The starting design is a 74-residue helical minibinder, and its target is a flagellar basal body rod protein from a Rhodospirillaceae bacterium, or possibly one domain of that protein. Every structure and every shift in binding described here comes from computation, not from measurement.

Target sequence: MSIGNAMATAVSGLNNAALTYRTAAHNVVNVRTEGFKALEVRTETHVAGAATVVRRHVVETERPADYAREAITMIQARISYSANAQVITSLGKLSGALFDIKS

Starting design: SMEKEIEKLIKEIEKLFKKATKKADSEPKKIIVKIEEKEYKNIKKEREKAKDEGEIFKVILLLREVKPILEGLL

The predicted pose of the binder on its target:
């Protein structure tokens, strides 16, 4: 496992956690919206030649929003986001290229 | 620099908190604002404790997640 591969995995996890958190927050604000169906993040895997492509998107489910479910999702996603942020930070330190160009 | 990025994010986030608090017209929206206020307070504590560029970068990543949540309340 190269540092580059581990970095890509952690960035992917960061982005997935962020999308999951925002989707759950959206469901929470609509918990009392009549007719609203809960959204969820789904991951689709596509094979393109010899490569596997992973894509994430938001889909509308058939169920109403449930405050307890979405609150739990937000807690779990926040934890995952923080964990991936820590991994990215640690990998950056090991590479010696930690965020030196930001202007 | 990373410190300039943090200053930019803080200014944007505090402006967004003012707008989101004003526009939160339902209990669920107010709950989201309170959750983000708690997270923002914790992130500011982490910034105060940060001792190296890695810890500062983590602060930037955490701040970047607060912004879109507040924008979604507008």
């Amino acid at each position: 496992m190269s540092i580059g591969n581990a970095m890509a995995t952690a960035v992917s996890g960061l982005n997935n956690a962020a999308l999951t958190y925002r989707t759950a927050a959206h469901n929470v604000v609509n918990v009392r919206t009549e007719g609203f169906k809960a959204l969820e993040v789904r991951t689709e895997t596509h094979v393109a030649g010899a490569a596997t492509v992973v894509r994430r998107h938001v889909v509308e489910t058939e169920r109403p929003a449930d405050y307890a479910r979405e609150a739990i999702t937000m807690i779990q996603a926040r934890i995952s986001y923080s964990a991936n942020a820590q991994v990215i930070t640690s990998l950056g330190k090991l590479s010696g290229a930690l965020f030196d160009i930001k202007s | 620099s990373m410190e300039k990025e943090i200053e930019k994010l803080i200014k944007e986030i505090e402006k967004l908190f003012k707008k989101a608090t004003k526009k939160a017209d339902s209990e669920p929206k107010k709950i989201i604002v309170k959750i983000e206020e708690k997270e923002y307070k914790n992130i500011k504590k982490e910034r105060e404790k940060a001792k190296d560029e890695g810890e500062i970068f983590k602060v930037i990543l955490l701040l970047r997640e607060v912004k879109p949540i507040l924008e979604g309340l507008l």

The binder lays its second and third helices against a helical face of the target. On helix 2, Pro28, Lys29, Ile31 and Ile32 cover a largely hydrophobic patch made of the target's Ala25, Val28, Val29, Val31, Tyr67 and Met74. Further along, the binder's Glu36 hydrogen-bonds to the target's Tyr21, and both Glu36 and Glu39 form salt bridges with its Arg78.

On helix 3, the binder's Lys58 hydrogen-bonds to the target's Gln86, Leu61 and Leu62 sit by its Tyr81, and Glu65, Pro68 and Ile69 gather around its Arg22. A loop residue, Asp52, pairs with the target's Lys93. Each round mutates the template, meaning the best design so far, and is judged against it.

In round 1, Met2Gln seems to leave affinity intact. Met2, at the start of the binder's first helix, rests against the target's Phe99, while the more polar glutamine only grazes that ring. Elsewhere, the binder's Phe57 and Leu61 pick up contacts with the target's Ile88 and Leu14. Either the Phe99 contact is worth little or these gains offset it. The template keeps Met2.

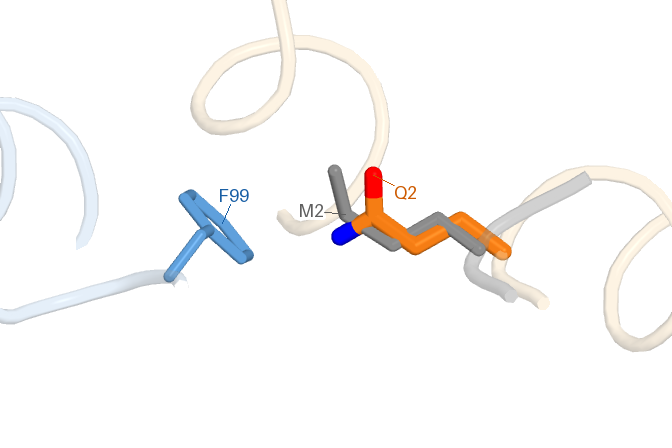
Met2Gln beside the target's Phe99, with the old side chain in gray, the new one in orange and target residues in blue. Each close-up shows one of several predicted models, with close polar atoms joined by dashes; some don't hold up in repeat predictions, and the text doesn't count them.

In round 2, Ile32Pro, in the binder's second helix, is predicted to disfavor binding. Isoleucine here nestles among the target's Ala25, Val28 and Met74, and with proline the complex can no longer be modelled reliably. Proline offers less hydrophobic reach and lacks the backbone NH that a helix uses for hydrogen bonding, so it may harm both the contact and the helix beneath it. Ile32 stays.

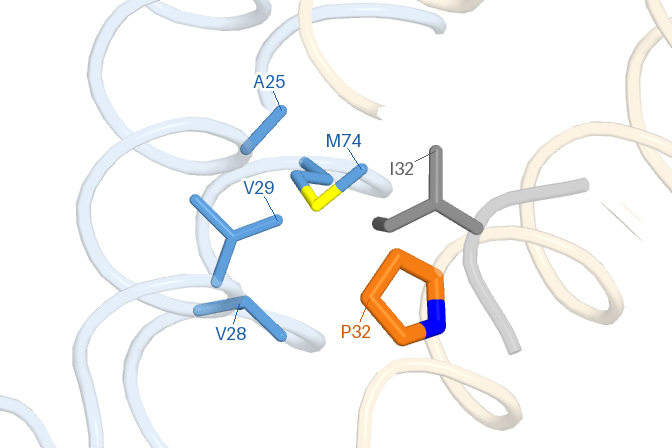
Ile32Pro with the target's Ala25, Val28, Val29 and Met74.

The binder bearing Phe57Met, in round 3, is expected to stick to the target as well as the template does. Phe57, on helix 3, only skims the target's Ile88 and Thr89. The flexible methionine settles against Thr89, but trading one greasy side chain for another brings no evident benefit, and the mutation is not kept.

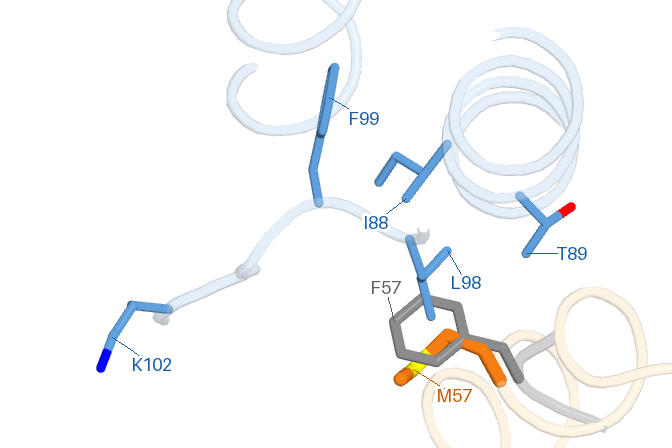
Phe57Met with the target's Ile88, Thr89, Leu98, Phe99 and Lys102.

As for Glu53Asp in round 4, the mutant is predicted to bind just like the template. The binder's Glu53, on helix 3, brushes the target's Leu98. Aspartate keeps the charge but is one carbon shorter and makes no lasting contact with the target. A glancing touch between an acid and a leucine probably contributes little to begin with. The template is unchanged.

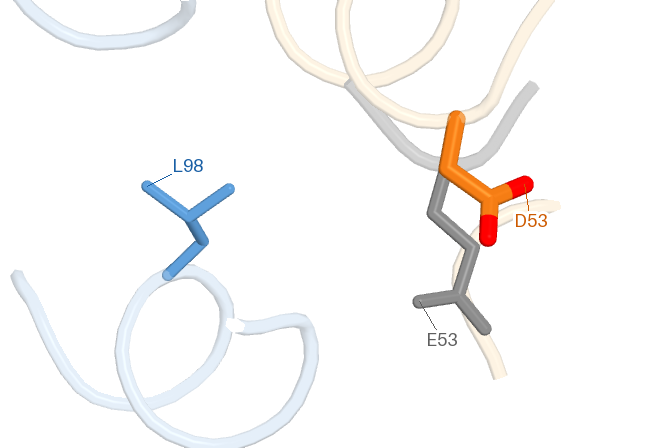
Glu53Asp near the target's Leu98.

Incorporating Ile32Thr in round 5 is predicted to reduce affinity. Threonine branches close to the backbone as isoleucine does, but it is smaller and brings a hydroxyl to the nonpolar patch of the target's Ala25, Val28 and Met74. No dependable binding arrangement emerges. Together with the proline result, this suggests that the position needs isoleucine's hydrophobic bulk, so Ile32 remains.

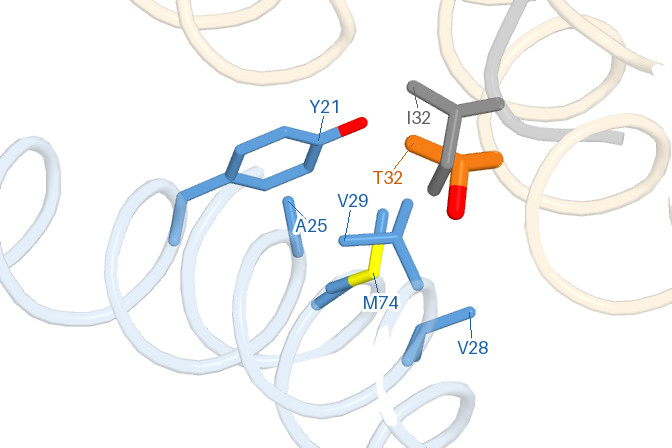
Ile32Thr with the target's Tyr21, Ala25, Val28, Val29 and Met74.

Round 6 brings Glu27Asp, which seems to leave affinity where it was. Glu27, on the binder's second helix, makes only faint contact with the target's Arg32, and the shorter aspartate has no steady partner. Opposite charges lie close together here, but they form no salt bridge in the template, so there is presumably little to lose. Glu27 is retained.

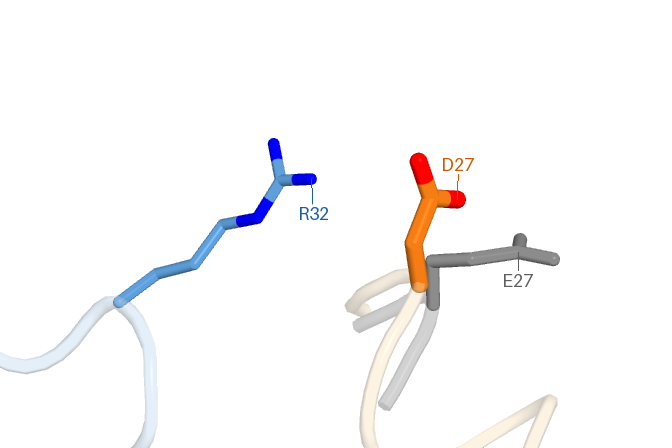
Glu27Asp near the target's Arg32.

In round 7, Pro68Gly, toward the end of the binder's third helix, disfavors binding in the prediction. The proline ring leans on the target's Arg22, whereas the glycine version cannot be placed on the target with any certainty. Glycine has no side chain to offer and makes a helix more flexible, and either effect could account for the decline. The mutation is dropped.

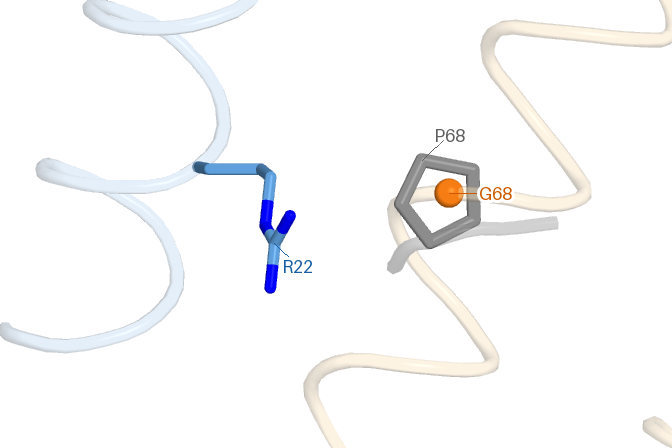
Pro68Gly beside the target's Arg22.

With Leu62Tyr in round 8, the binder is expected to hold the target about as well as the template does. Leu62, on helix 3, lies against the target's Tyr81. Tyrosine preserves that contact and also reaches Ser82, to which it makes a hydrogen bond. The binder's Phe57 gains contact with the target's Ile88, but its Glu65 loses the salt bridge to Arg22. Gains and losses may cancel, and Leu62 stays.

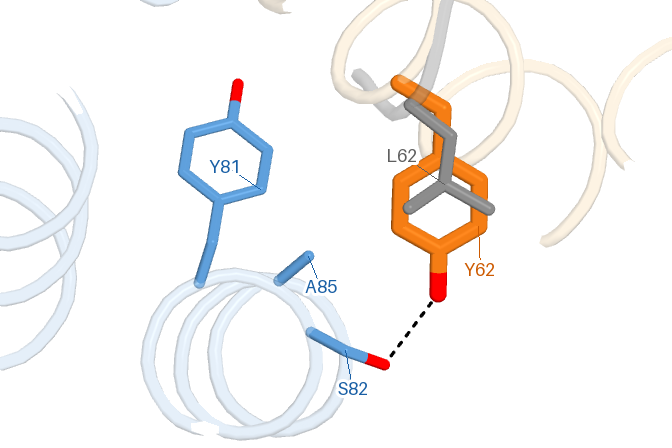
Leu62Tyr with the target's Tyr81, Ser82 and Ala85.

Round 9 tries Ile35Val, and the mutant is predicted to bind more loosely. Ile35, on the binder's second helix, only lightly touches the target's Tyr21, Met74 and Arg78, yet removing a single methyl group leaves the binding arrangement uncertain. Such faint contacts do not explain the result. Valine's weaker preference for helices may play a part. The template keeps Ile35.

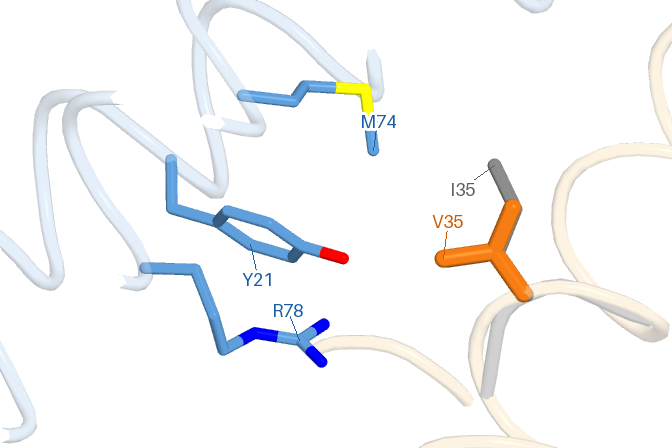
Ile35Val, laid onto the earlier design's pose, with the target's Tyr21, Met74 and Arg78.

Incorporating Phe57Leu in round 10 is not expected to alter affinity. Where the binder's phenylalanine skims the target's Ile88 and Thr89, leucine makes firmer contact with Thr89 and reaches Leu98. Phenylalanine, methionine and leucine all fare alike, which suggests that this site is not particular about hydrophobic shape. Phe57 remains.

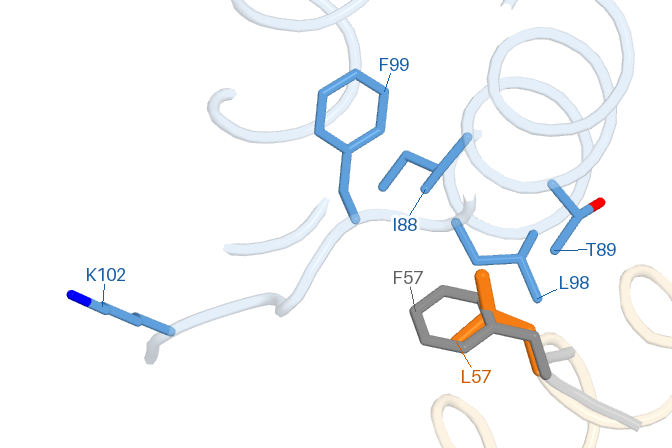
Phe57Leu with the target's Ile88, Thr89, Leu98, Phe99 and Lys102.

In round 11, Pro68Phe seems to enhance affinity. The binder's proline meets only the target's Arg22, but phenylalanine spreads across Ala18, Leu19 and Arg22, and there is now a backbone hydrogen bond with Arg22 as well. An aromatic ring suits this surface, since it can cover both small nonpolar side chains and the long stem of an arginine. Glycine, proline and phenylalanine together suggest that more coverage is better here.

Other contacts shift too. The binder's Glu65 gains a salt bridge with the target's Arg78 and leaves Ala18, while Pro28 loses the target's Val31 and Ile31 loosens from its Tyr67. Pro68Phe becomes part of the template.

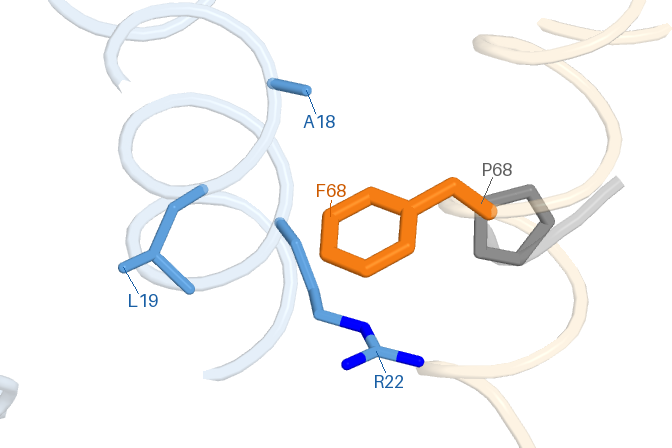
Pro68Phe with the target's Ala18, Leu19 and Arg22.

In round 12, Ile31Trp, on the binder's second helix, is predicted to favor binding by a wide margin. In the current template, Ile31 hardly reaches the target's Tyr67. Tryptophan's broad indole ring lies against Val28, Tyr67 and Met74, while the binder's neighboring Ile32 gives up its own contact with Met74. The likely explanation is that isoleucine leaves much of this hydrophobic patch uncovered and the larger ring buries it. The template now carries both Ile31Trp and Pro68Phe.

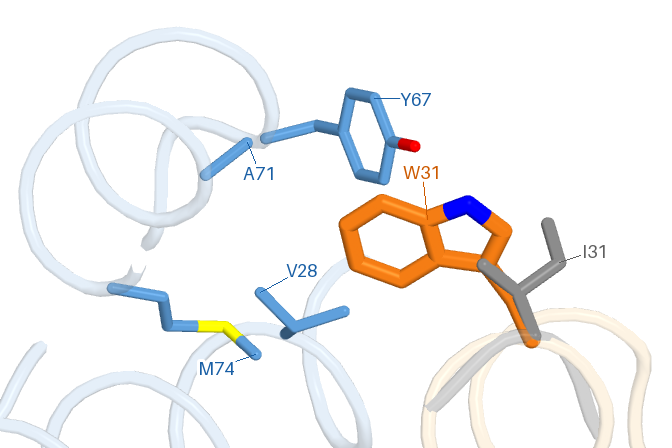
Ile31Trp with the target's Val28, Tyr67, Ala71 and Met74.

The binder bearing Lys58Glu, in round 13, is expected to stick to the target less well than the template. Lys58, on helix 3, runs alongside the target's Gln86 and hydrogen-bonds to it. Glutamate is shorter and oppositely charged, and it merely brushes Ala85, Gln86 and Thr89 with no hydrogen bond. Lysine's reach and its amino group appear to matter, and it stays.

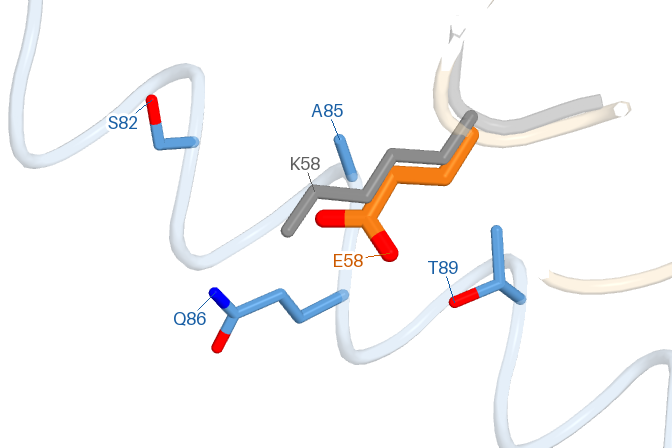
Lys58Glu with the target's Ser82, Ala85, Gln86 and Thr89.

With Glu36Met in round 14, the mutant is predicted to grip the target more loosely. The binder's Glu36 does double duty on helix 2, hydrogen-bonding to the target's Tyr21 and forming a salt bridge with Arg78. Methionine still touches Tyr21 but makes neither polar interaction. New contacts appear elsewhere, from the binder's Pro28 to the target's Val31 and Tyr67 and from Trp31 to Ala71, but they apparently cannot replace the carboxylate. Glu36 is retained.

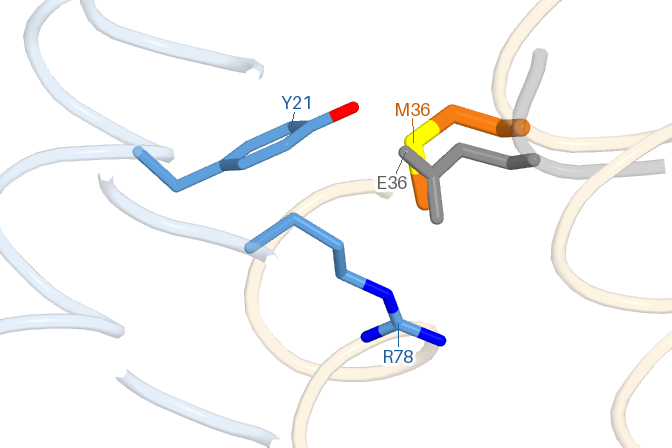
Glu36Met with the target's Tyr21 and Arg78.

Incorporating Leu62Glu in round 15 is expected to lower affinity. Glutamate hydrogen-bonds to the target's Ser82 but abandons leucine's contact with Tyr81. The binder's Lys58 also loses its hydrogen bond to Gln86 and picks up a contact with Ala85. Tyrosine at position 62 bonded to Ser82 while keeping Tyr81, with no predicted cost, so the trouble probably lies in uncovering that ring, disturbing Lys58, or both. The template keeps Leu62.

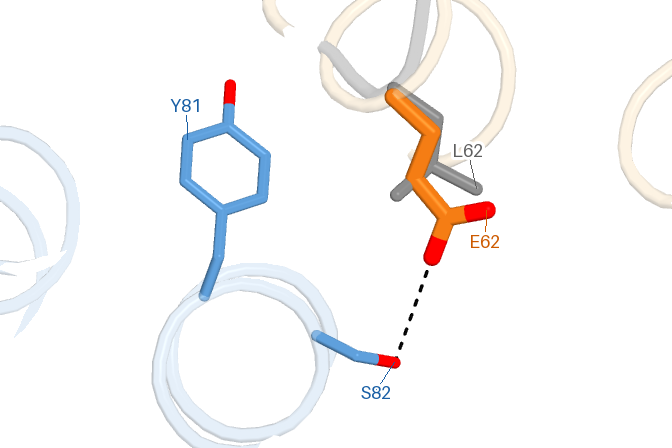
Leu62Glu with the target's Tyr81 and Ser82.

In round 16, Lys58Leu seems to diminish affinity sharply. Leucine fits against the target's Ala85, Gln86 and Thr89, touching more of the surface than lysine does, but it cannot hydrogen-bond to Gln86. Both replacements at this position lose that bond and both fare worse, which points to the bond as the valuable feature. The contacts do not show why leucine costs more than glutamate, though it may crowd the glutamine's amide without offering a partner. Lys58 stays.

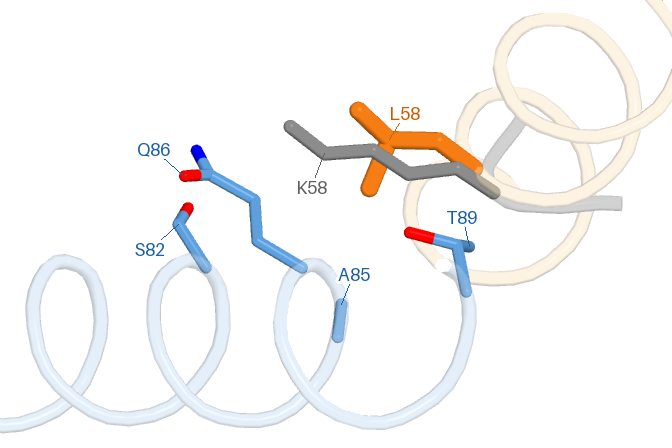
Lys58Leu with the target's Ser82, Ala85, Gln86 and Thr89.

In round 17, Glu65Phe, on the binder's third helix, is predicted to favor binding. In the template, Glu65 rests against the target's Arg78 and Tyr81 and forms a salt bridge with the arginine. Phenylalanine gives up the bridge, keeps both contacts and extends to Ala18 and Tyr21, while the binder's Trp31 gains contact with Ala71. A site lined with tyrosines plausibly suits a ring better than a charge, especially as Arg78 still has Glu36 for a partner. The mutation is kept.

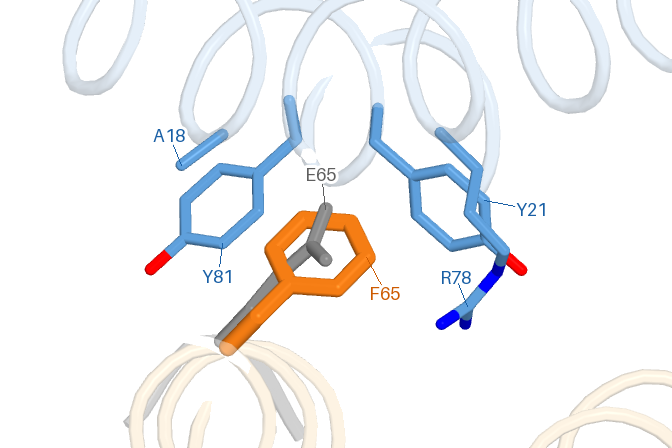
Glu65Phe with the target's Ala18, Tyr21, Arg78 and Tyr81.

The best design overall is therefore Ile31Trp/Glu65Phe/Pro68Phe. It is predicted to bind far better than the starting design, and its interface is modelled with confidence.

Final design: SMEKEIEKLIKEIEKLFKKATKKADSEPKKWIVKIEEKEYKNIKKEREKAKDEGEIFKVILLLRFVKFILEGLL

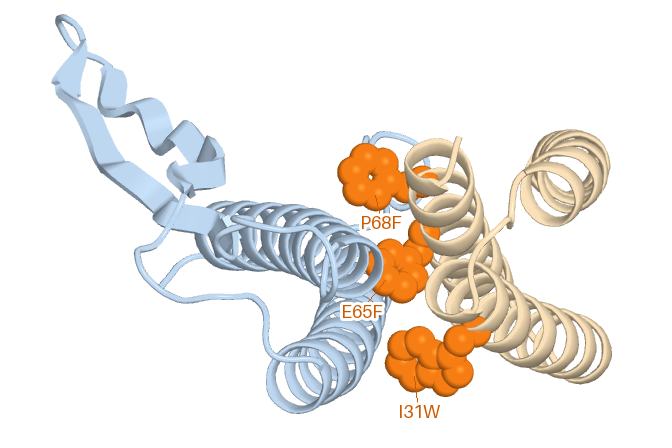
The whole final complex, with the target in pale blue, the binder in pale orange and the side chains that differ from the start as orange spheres.

Against this target, the predictions favor large aromatic side chains at three binder positions. Tryptophan at 31 covers the target's Val28, Tyr67, Ala71 and Met74, phenylalanine at 65 sits among Ala18, Tyr21, Arg78 and Tyr81, and phenylalanine at 68 spans Ala18, Leu19 and Arg22. Around them, the predictions favor isoleucine at 32 and 35, and a side chain at 62, leucine or tyrosine, that stays against the target's Tyr81.

They also favor keeping two polar anchors on the binder: Glu36 for the target's Tyr21 and Arg78, and Lys58 for its Gln86. Positions 2, 27, 53 and 57 tolerate the modest changes tried but gain nothing from them. The changes to avoid are shrinking the side chains at 32, 35 or 68, putting an acid at 58 or 62, and trading either polar anchor for a hydrophobic residue, even one that appears to touch more of the target.